# Changing a minibinder at the surface of a tetratricopeptide repeat protein

The target, a tetratricopeptide repeat protein from Sulfurimonas sp., or possibly one domain of it: MYDEVLKDYPNAIKWYKKAIQKGDVDAINNLAILYKEQKDYPNAIKWYKKAIKKGHIDARKSLGLLYHQQKDKLNSATYMMGMIGHPYTKERVLGLLRDDWKIDEPTLKKAYKLQKTLVPNPYTGGID

The starting binder, 84 residues long: SREEIRRILEQLERFIEAARAGDRERAVEAGREFLRLAKRAGLRMGDAGAIVEIYIAGIGPPDRSEFRTLERTRSELRELERAA

The predicted pose of the binder on its target:
Amino acid sequence: MYDEVLKDYPNAIKWYKKAIQKGDVDAINNLAILYKEQKDYPNAIKWYKKAIKKGHIDARKSLGLLYHQQKDKLNSATYMMGMIGHPYTKERVLGLLRDDWKIDEPTLKKAYKLQKTLVPNPYTGGID
Amino acid sequence: SREEIRRILEQLERFIEAARAGDRERAVEAGREFLRLAKRAGLRMGDAGAIVEIYIAGIGPPDRSEFRTLERTRSELRELERAA
């Protein structure tokens, strides 16, 4: 509903912020998407991180992709690794990072340690 | 060349249609071909390429914003084809 009004970005932001005040976790992720669509990447990152802290799983993928687009290999791997077990397998997520995004093993080891402190219910099964 | 761009465009259109329909087998087939043809043509697909890679890896369907990115890339390829 809010998205269909969204050619007026200031009003859409206002409506999402109201929904957030009422505890709508999906609205946090939708606000991040709205900032991304406006290419306001600092705000998009801020609101994706807030959605992640509130337990929004898909925000991990979205933030990982955004960091990949910005060529930030460490942060892209960090947040994509948070998808392992929610419900995606280790093999699928590490395969993407290694084979498609070509992130080297030292960076993956750093990302593994970081995601354990940055996402709720992180992956703890190792990356070897 | 115009023909290379046209073939890339066709596979992106097939990917978008199949992914929207939930037809994973056809979406993966089209997505792999899209990436292969773009690589052969020396074209970087940027954000659209990454979205297709995530899908092929089985990490979930594109969200609304990601579909808009794919559609924007489709439009850019149409313009590039016409200019070629």

The largely helical site centered on a hydrophobic patch of target L65, M80, Y88, V93, L96 and W101, covered by binder I54 and A57 from helix 3 and I59 from the following loop. Around it, binder D47 and E53 hydrogen-bonded to target Q69 and W101, respectively, while E66 and R68 in binder helix 4 formed salt bridges with target K61 and E37.

All structures and outcomes here were computed, so prediction rather than experiment decided how each mutant fared. The baseline was the best design so far, and residues belong to the binder unless marked as the target's.

## D47->N/E66->G

D47->N/E66->G scored far below the starting design and could not be placed reliably on the target. D47 had hydrogen-bonded to target Q69, and E66 had paired with target K61 and rested on target L65. Losing those charges may have mattered, as may putting flexible glycine in a helix.

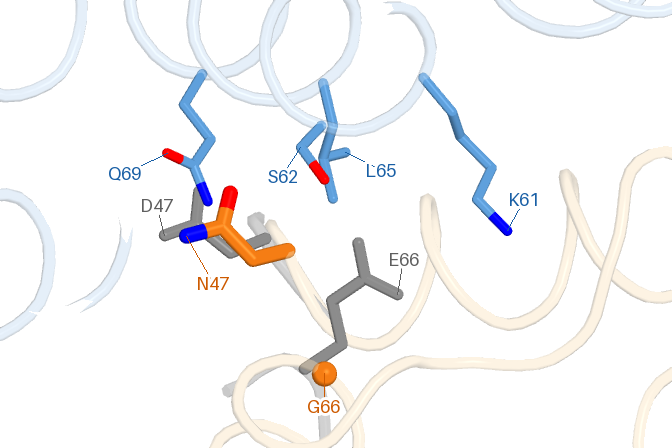
D47->N/E66->G near target K61, L65 and Q69, with old side chains gray, new ones orange and target residues blue. Only one of the repeated predictions is pictured each time, with dashes for its possible hydrogen bonds; the text goes by what most predictions agree on, which may be fewer bonds.

## I59->E/R68->E

I59->E/R68->E also scored far below the baseline, with no dependable pose. I59 had nestled among target M80, Y88, V93 and L96, where burying a charge would probably be costly. At position 68, an acid replaced the partner of target E37, inviting repulsion.

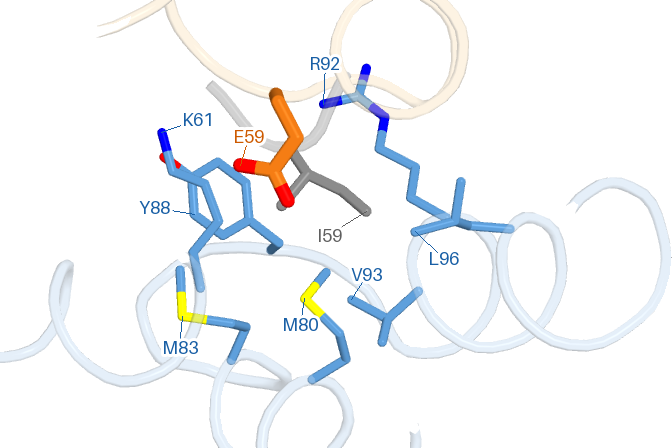
I59->E overlaid on the baseline pose, among target M80, Y88, V93 and L96.

## D63->E/R64->L

The D63->E/R64->L mutant fell far below the baseline. Both original residues had only grazed the target. L64 now lay against target Y2, but the longer E63 in the loop approached target D58, and repulsion between the acids may have outweighed that packing.

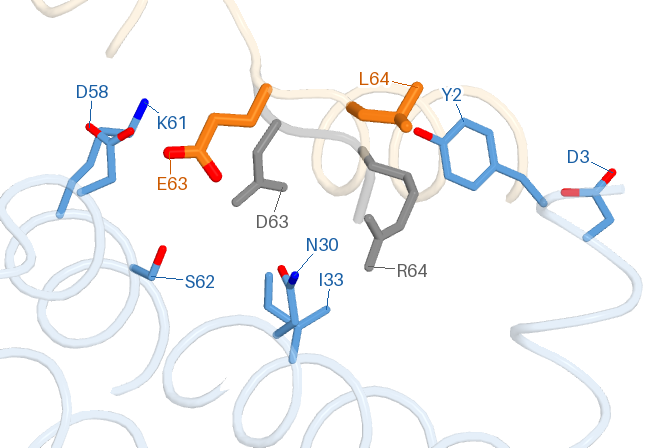
D63->E/R64->L beside target Y2, I33, D58 and K61.

## I59->V/R64->Y

I59->V/R64->Y scored above the baseline and replaced it. The smaller valine gave up target M80 and a backbone hydrogen bond to target Y88, but kept packing against target Y88, V93 and L96 and added target R92. In helix 4, Y64 turned glancing contacts into a hydrogen bond to target N30 and packing against target I33. Either change could explain the gain.

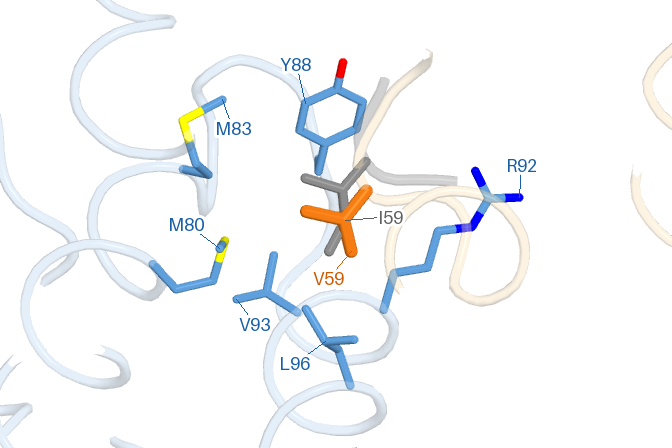
I59->V among target M80, Y88, R92, V93 and L96.

## G58->W/R72->K

With G58->W/R72->K, the design scored far below the baseline and had no reliable placement. Loop residue G58 had skimmed target Y88 and R92, and R72 in helix 4 had brushed target E37. Tryptophan may have crowded the loop or disfavored a backbone shape that glycine allows.

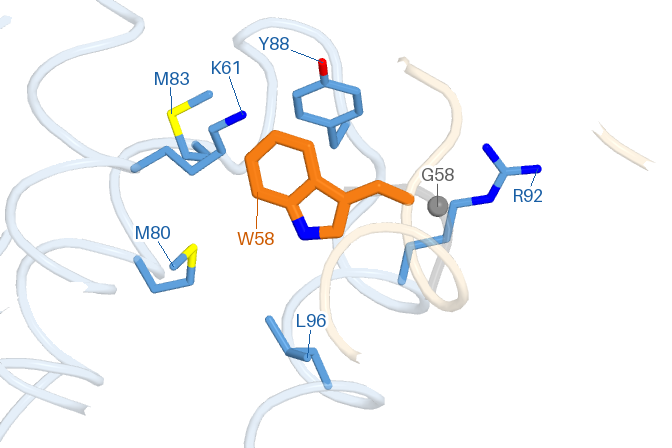
G58->W overlaid on the baseline pose, near target Y88, R92 and L96.

## E53->Y/V59->A

E53->Y/V59->A came in far below the baseline, its pose uncertain. E53 had hydrogen-bonded to target W101, a geometry that bulky tyrosine might not reproduce. Alanine probably covered less of the hydrophobic patch than V59 had.

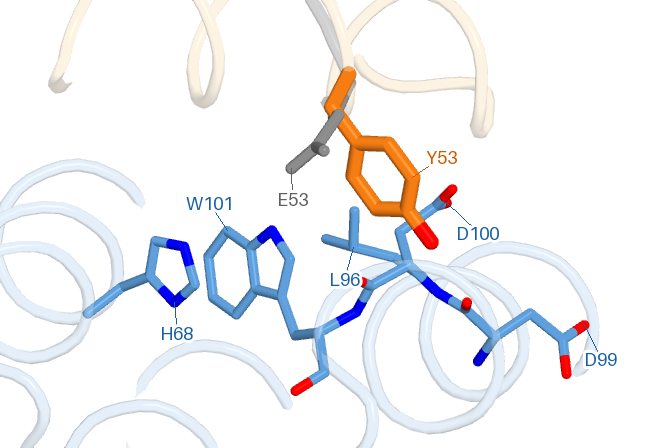
E53->Y superimposed on the baseline pose, beside target H68, D100 and W101.

## E53->Q/E66->Q

E53->Q/E66->Q scored above the baseline, and both changes were carried forward. Q53 kept the hydrogen bond to target W101 and the packing against target D100, plausibly benefiting from being neutral beside that acid. Q66 still lay against target L65 but lost the salt bridge to target K61, which was evidently dispensable in this pairing.

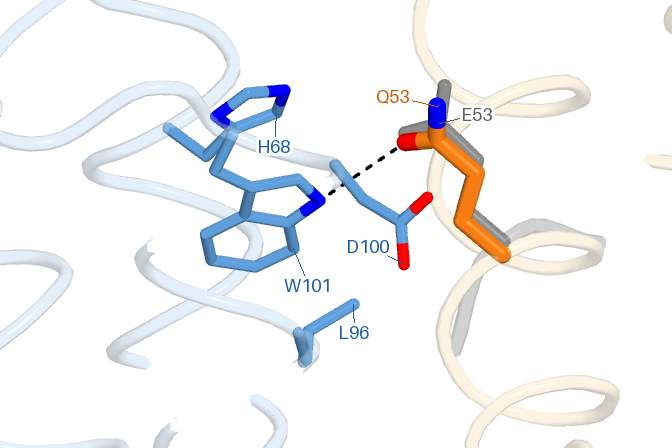
E53->Q beside target D100 and W101.

## P61->V/Y64->S

P61->V/Y64->S dropped far below the baseline. V61 preserved the loop's backbone hydrogen bond to target K61, though without proline's rigidity. Y64 had by now settled against target Y2, whereas little S64 found no lasting contact. Elsewhere, I54 gained packing against target K61 and R72 lost a salt bridge to target E37, suggesting a looser hold by helix 4.

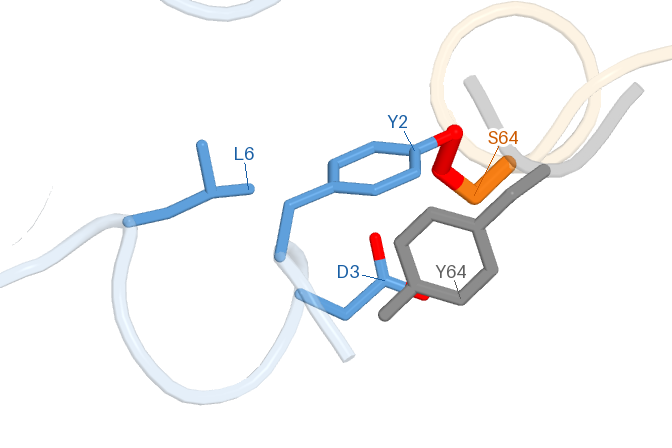
Y64->S near target Y2, D3 and L6.

## Q53->M/G58->L

The Q53->M/G58->L mutant scored far below the baseline and yielded no trustworthy complex. Methionine lacked the amide with which Q53 had hydrogen-bonded to target W101. Leucine added bulk where G58 had passed close to target Y88 and R92, so either change could have been responsible.

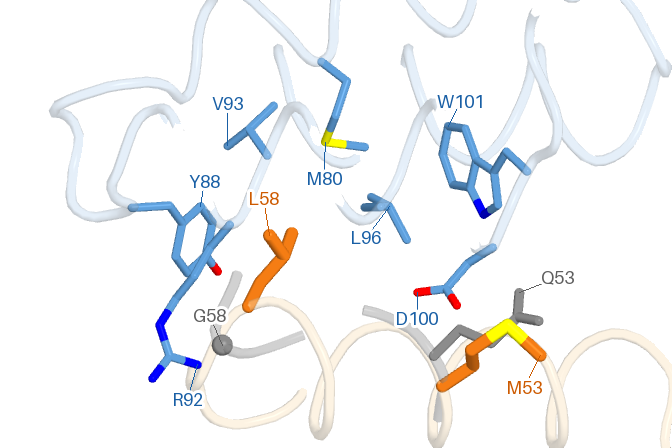
Q53->M/G58->L with target Y88, R92, D100 and W101.

## I54->L/V59->M

I54->L/V59->M scored far below the baseline. L54 kept target L96 and W101 and added target L65 and M80. M59 traded target R92 and V93 for target M80, M83 and L96, and its backbone hydrogen-bonded to target K61 and Y88. These richer contacts did not explain the loss.

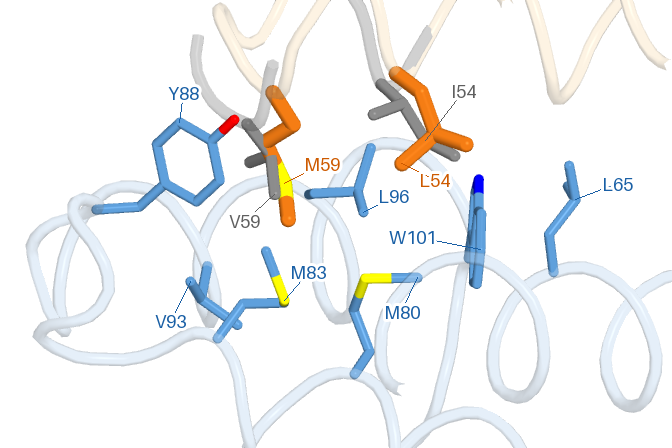
I54->L/V59->M among target L65, M80, M83, Y88, L96 and W101.

## Q53->R/S65->A

Q53->R/S65->A landed far below the baseline, without a dependable pose. S65 in helix 4 had touched target I33 and hydrogen-bonded to target K36 and E37, and alanine removed its hydroxyl. Arginine might have attracted target D100, but perhaps could not replace glutamine's hydrogen bond to target W101.

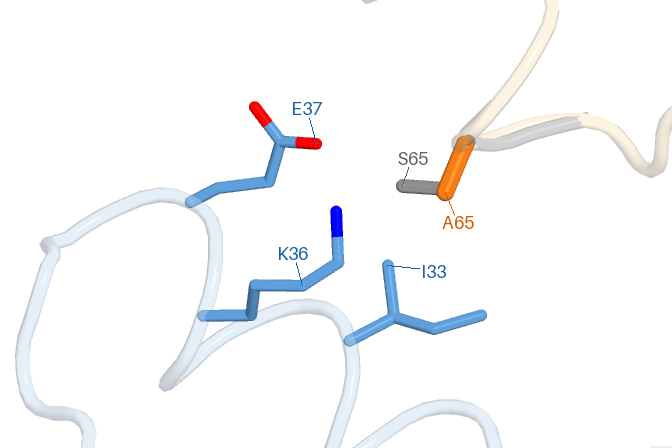
S65->A overlaid on the baseline pose, beside target I33, K36 and E37.

## A50->S/V59->F

A50->S/V59->F likewise scored far below the baseline. Position 50 in helix 3 remained peripheral. F59 kept valine's packing partners, added target M80 and L96, and made backbone hydrogen bonds to target K61 and Y88. I54 and S65 gained packing too, so the contacts offered no clear reason for the drop.

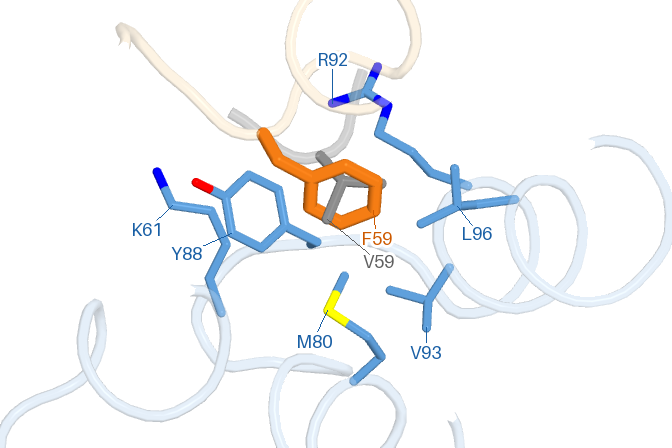
V59->F among target K61, M80, Y88, R92, V93 and L96.

## R44->D/D47->E

R44->D/D47->E scored above the baseline and became the new one. D47 had rested against target Q69; the longer E47 kept that contact, reached target L65 and formed a salt bridge with target K36. Loop position 44 went from no steady contact to brushing target K71. The added reach of E47 seemed the likelier cause, though it was never tested alone.

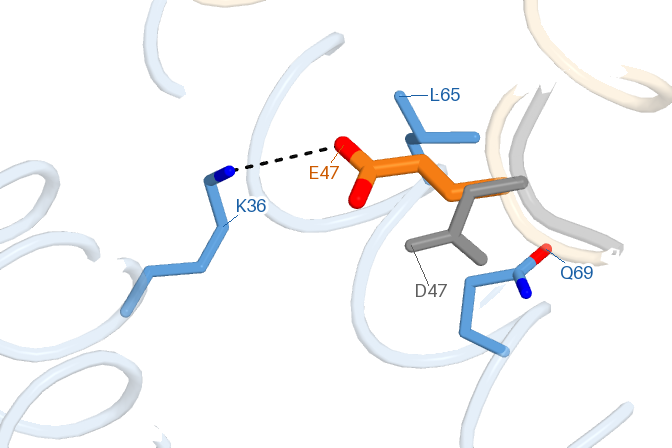
D47->E with target K36, L65 and Q69.

## E47->N/G58->F

With E47->N/G58->F, the binder scored far below the baseline and could not be positioned with confidence. Short, neutral asparagine could not supply the salt bridge to target K36. Phenylalanine may also have strained the loop beside target Y88 and R92.

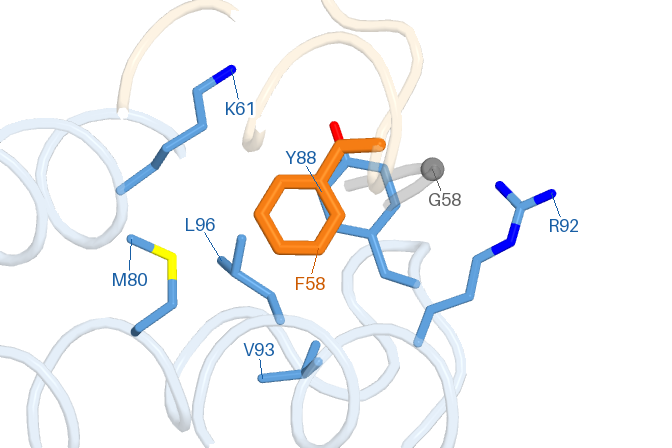
G58->F near target Y88, R92, V93 and L96.

## I51->L/G60->S

I51->L/G60->S fell far below the baseline. In helix 3, L51 met target L65 as isoleucine had. S60 lay more closely against target K61 and Y88, and both S60 and Q66 gained hydrogen bonds to that lysine. However, V59 lost a backbone hydrogen bond to it, Y64 left target Y2 and Q66 left target L65, suggesting an unfavorable shift of the loop and helix 4.

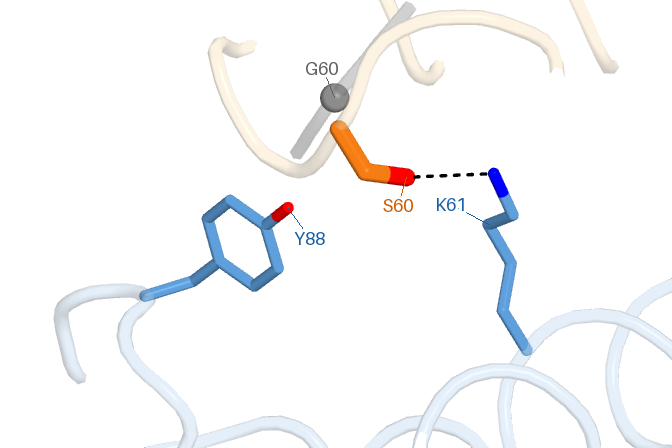
G60->S beside target K61 and Y88.

## Q53->K/G58->W

The Q53->K/G58->W mutant scored far below the baseline, with no reliable pose. Unlike glutamine, the lysine side chain could not accept a hydrogen bond from target W101. Tryptophan again introduced bulk where glycine had skirted target Y88 and R92.

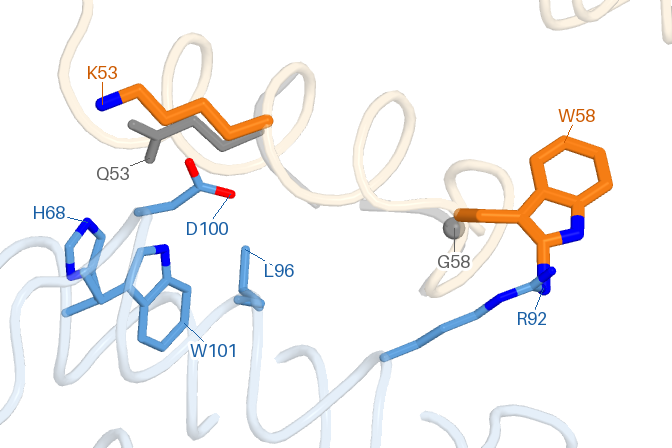
Q53->K/G58->W with target R92, L96, D100 and W101.

## P61->R/R68->L

P61->R/R68->L scored below the baseline. R61 made a backbone hydrogen bond to target K61, which P61 by then only brushed. R68 had been lying against target D3 and L6, with a salt bridge to the aspartate, and the shorter, uncharged leucine scarcely reached either. That loss plausibly outweighed the added bond.

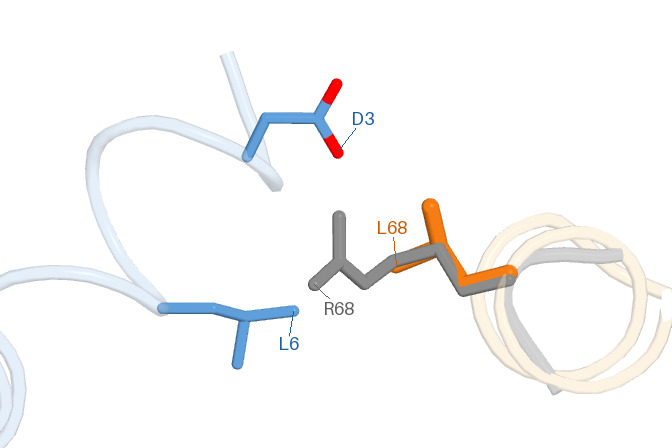
R68->L beside target D3 and L6.

## Q53->R/Q66->W

Q53->R/Q66->W scored far below the baseline and left the pose uncertain. Arginine again replaced the amide that had hydrogen-bonded to target W101. Tryptophan may have been too large for the space where Q66 met target L65.

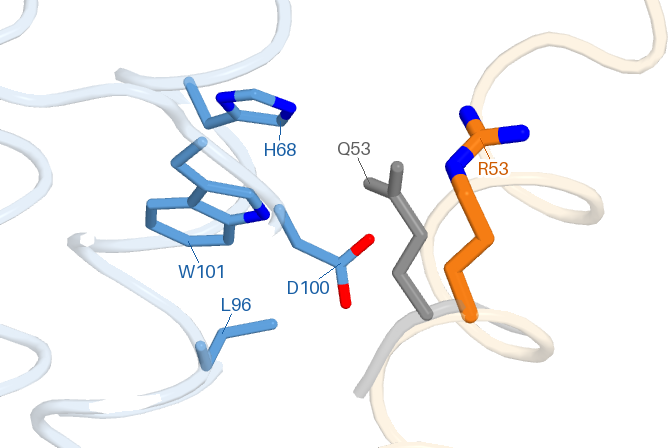
Q53->R near target H68, L96, D100 and W101.

## The resulting design

The best design carried R44->D/D47->E/E53->Q/I59->V/R64->Y/E66->Q and scored far above the start, with a confidently predicted interface.

Its sequence: SREEIRRILEQLERFIEAARAGDRERAVEAGREFLRLAKRAGLDMGEAGAIVQIYIAGVGPPDYSQFRTLERTRSELRELERAA

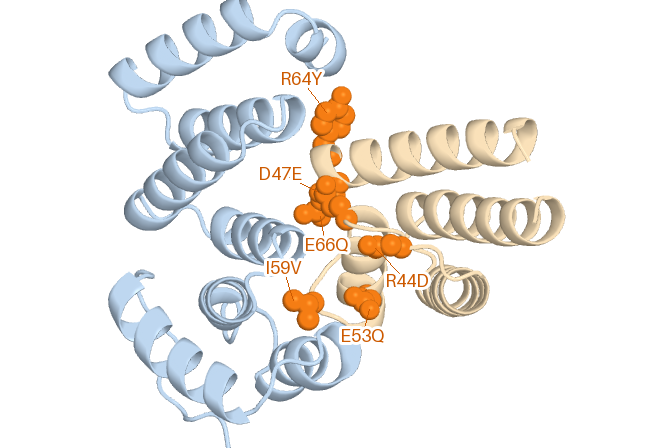
The whole final complex, with the target pale blue, the binder pale orange and side chains that differ from the start as orange spheres.

## What this target wanted from a binder

The predictions favored a core of modest aliphatic side chains: I51 and I54 against target L65, I54 also against target W101, and I54, A57 and V59 around target L96. Valine or isoleucine suited position 59, whereas mutants with alanine, glutamate, methionine or phenylalanine there scored far lower, even when contacts increased.

Around that core, they favored glutamate at 47 to reach target K36, glutamine at 53 beside target D100 and W101, and glutamine at 66 against target L65. Helix 4 also supplied aromatic Y64 against target Y2, small polar S65 against target I33, and R68 and R72 to pair with target D3 and E37.

The predictions disfavored bulk at G58, asparagine at 47, basic or large hydrophobic residues at 53, and loss of the arginine at 68. Because every mutant carried two changes, these preferences remained inferences, strongest where the same pattern recurred with different partners.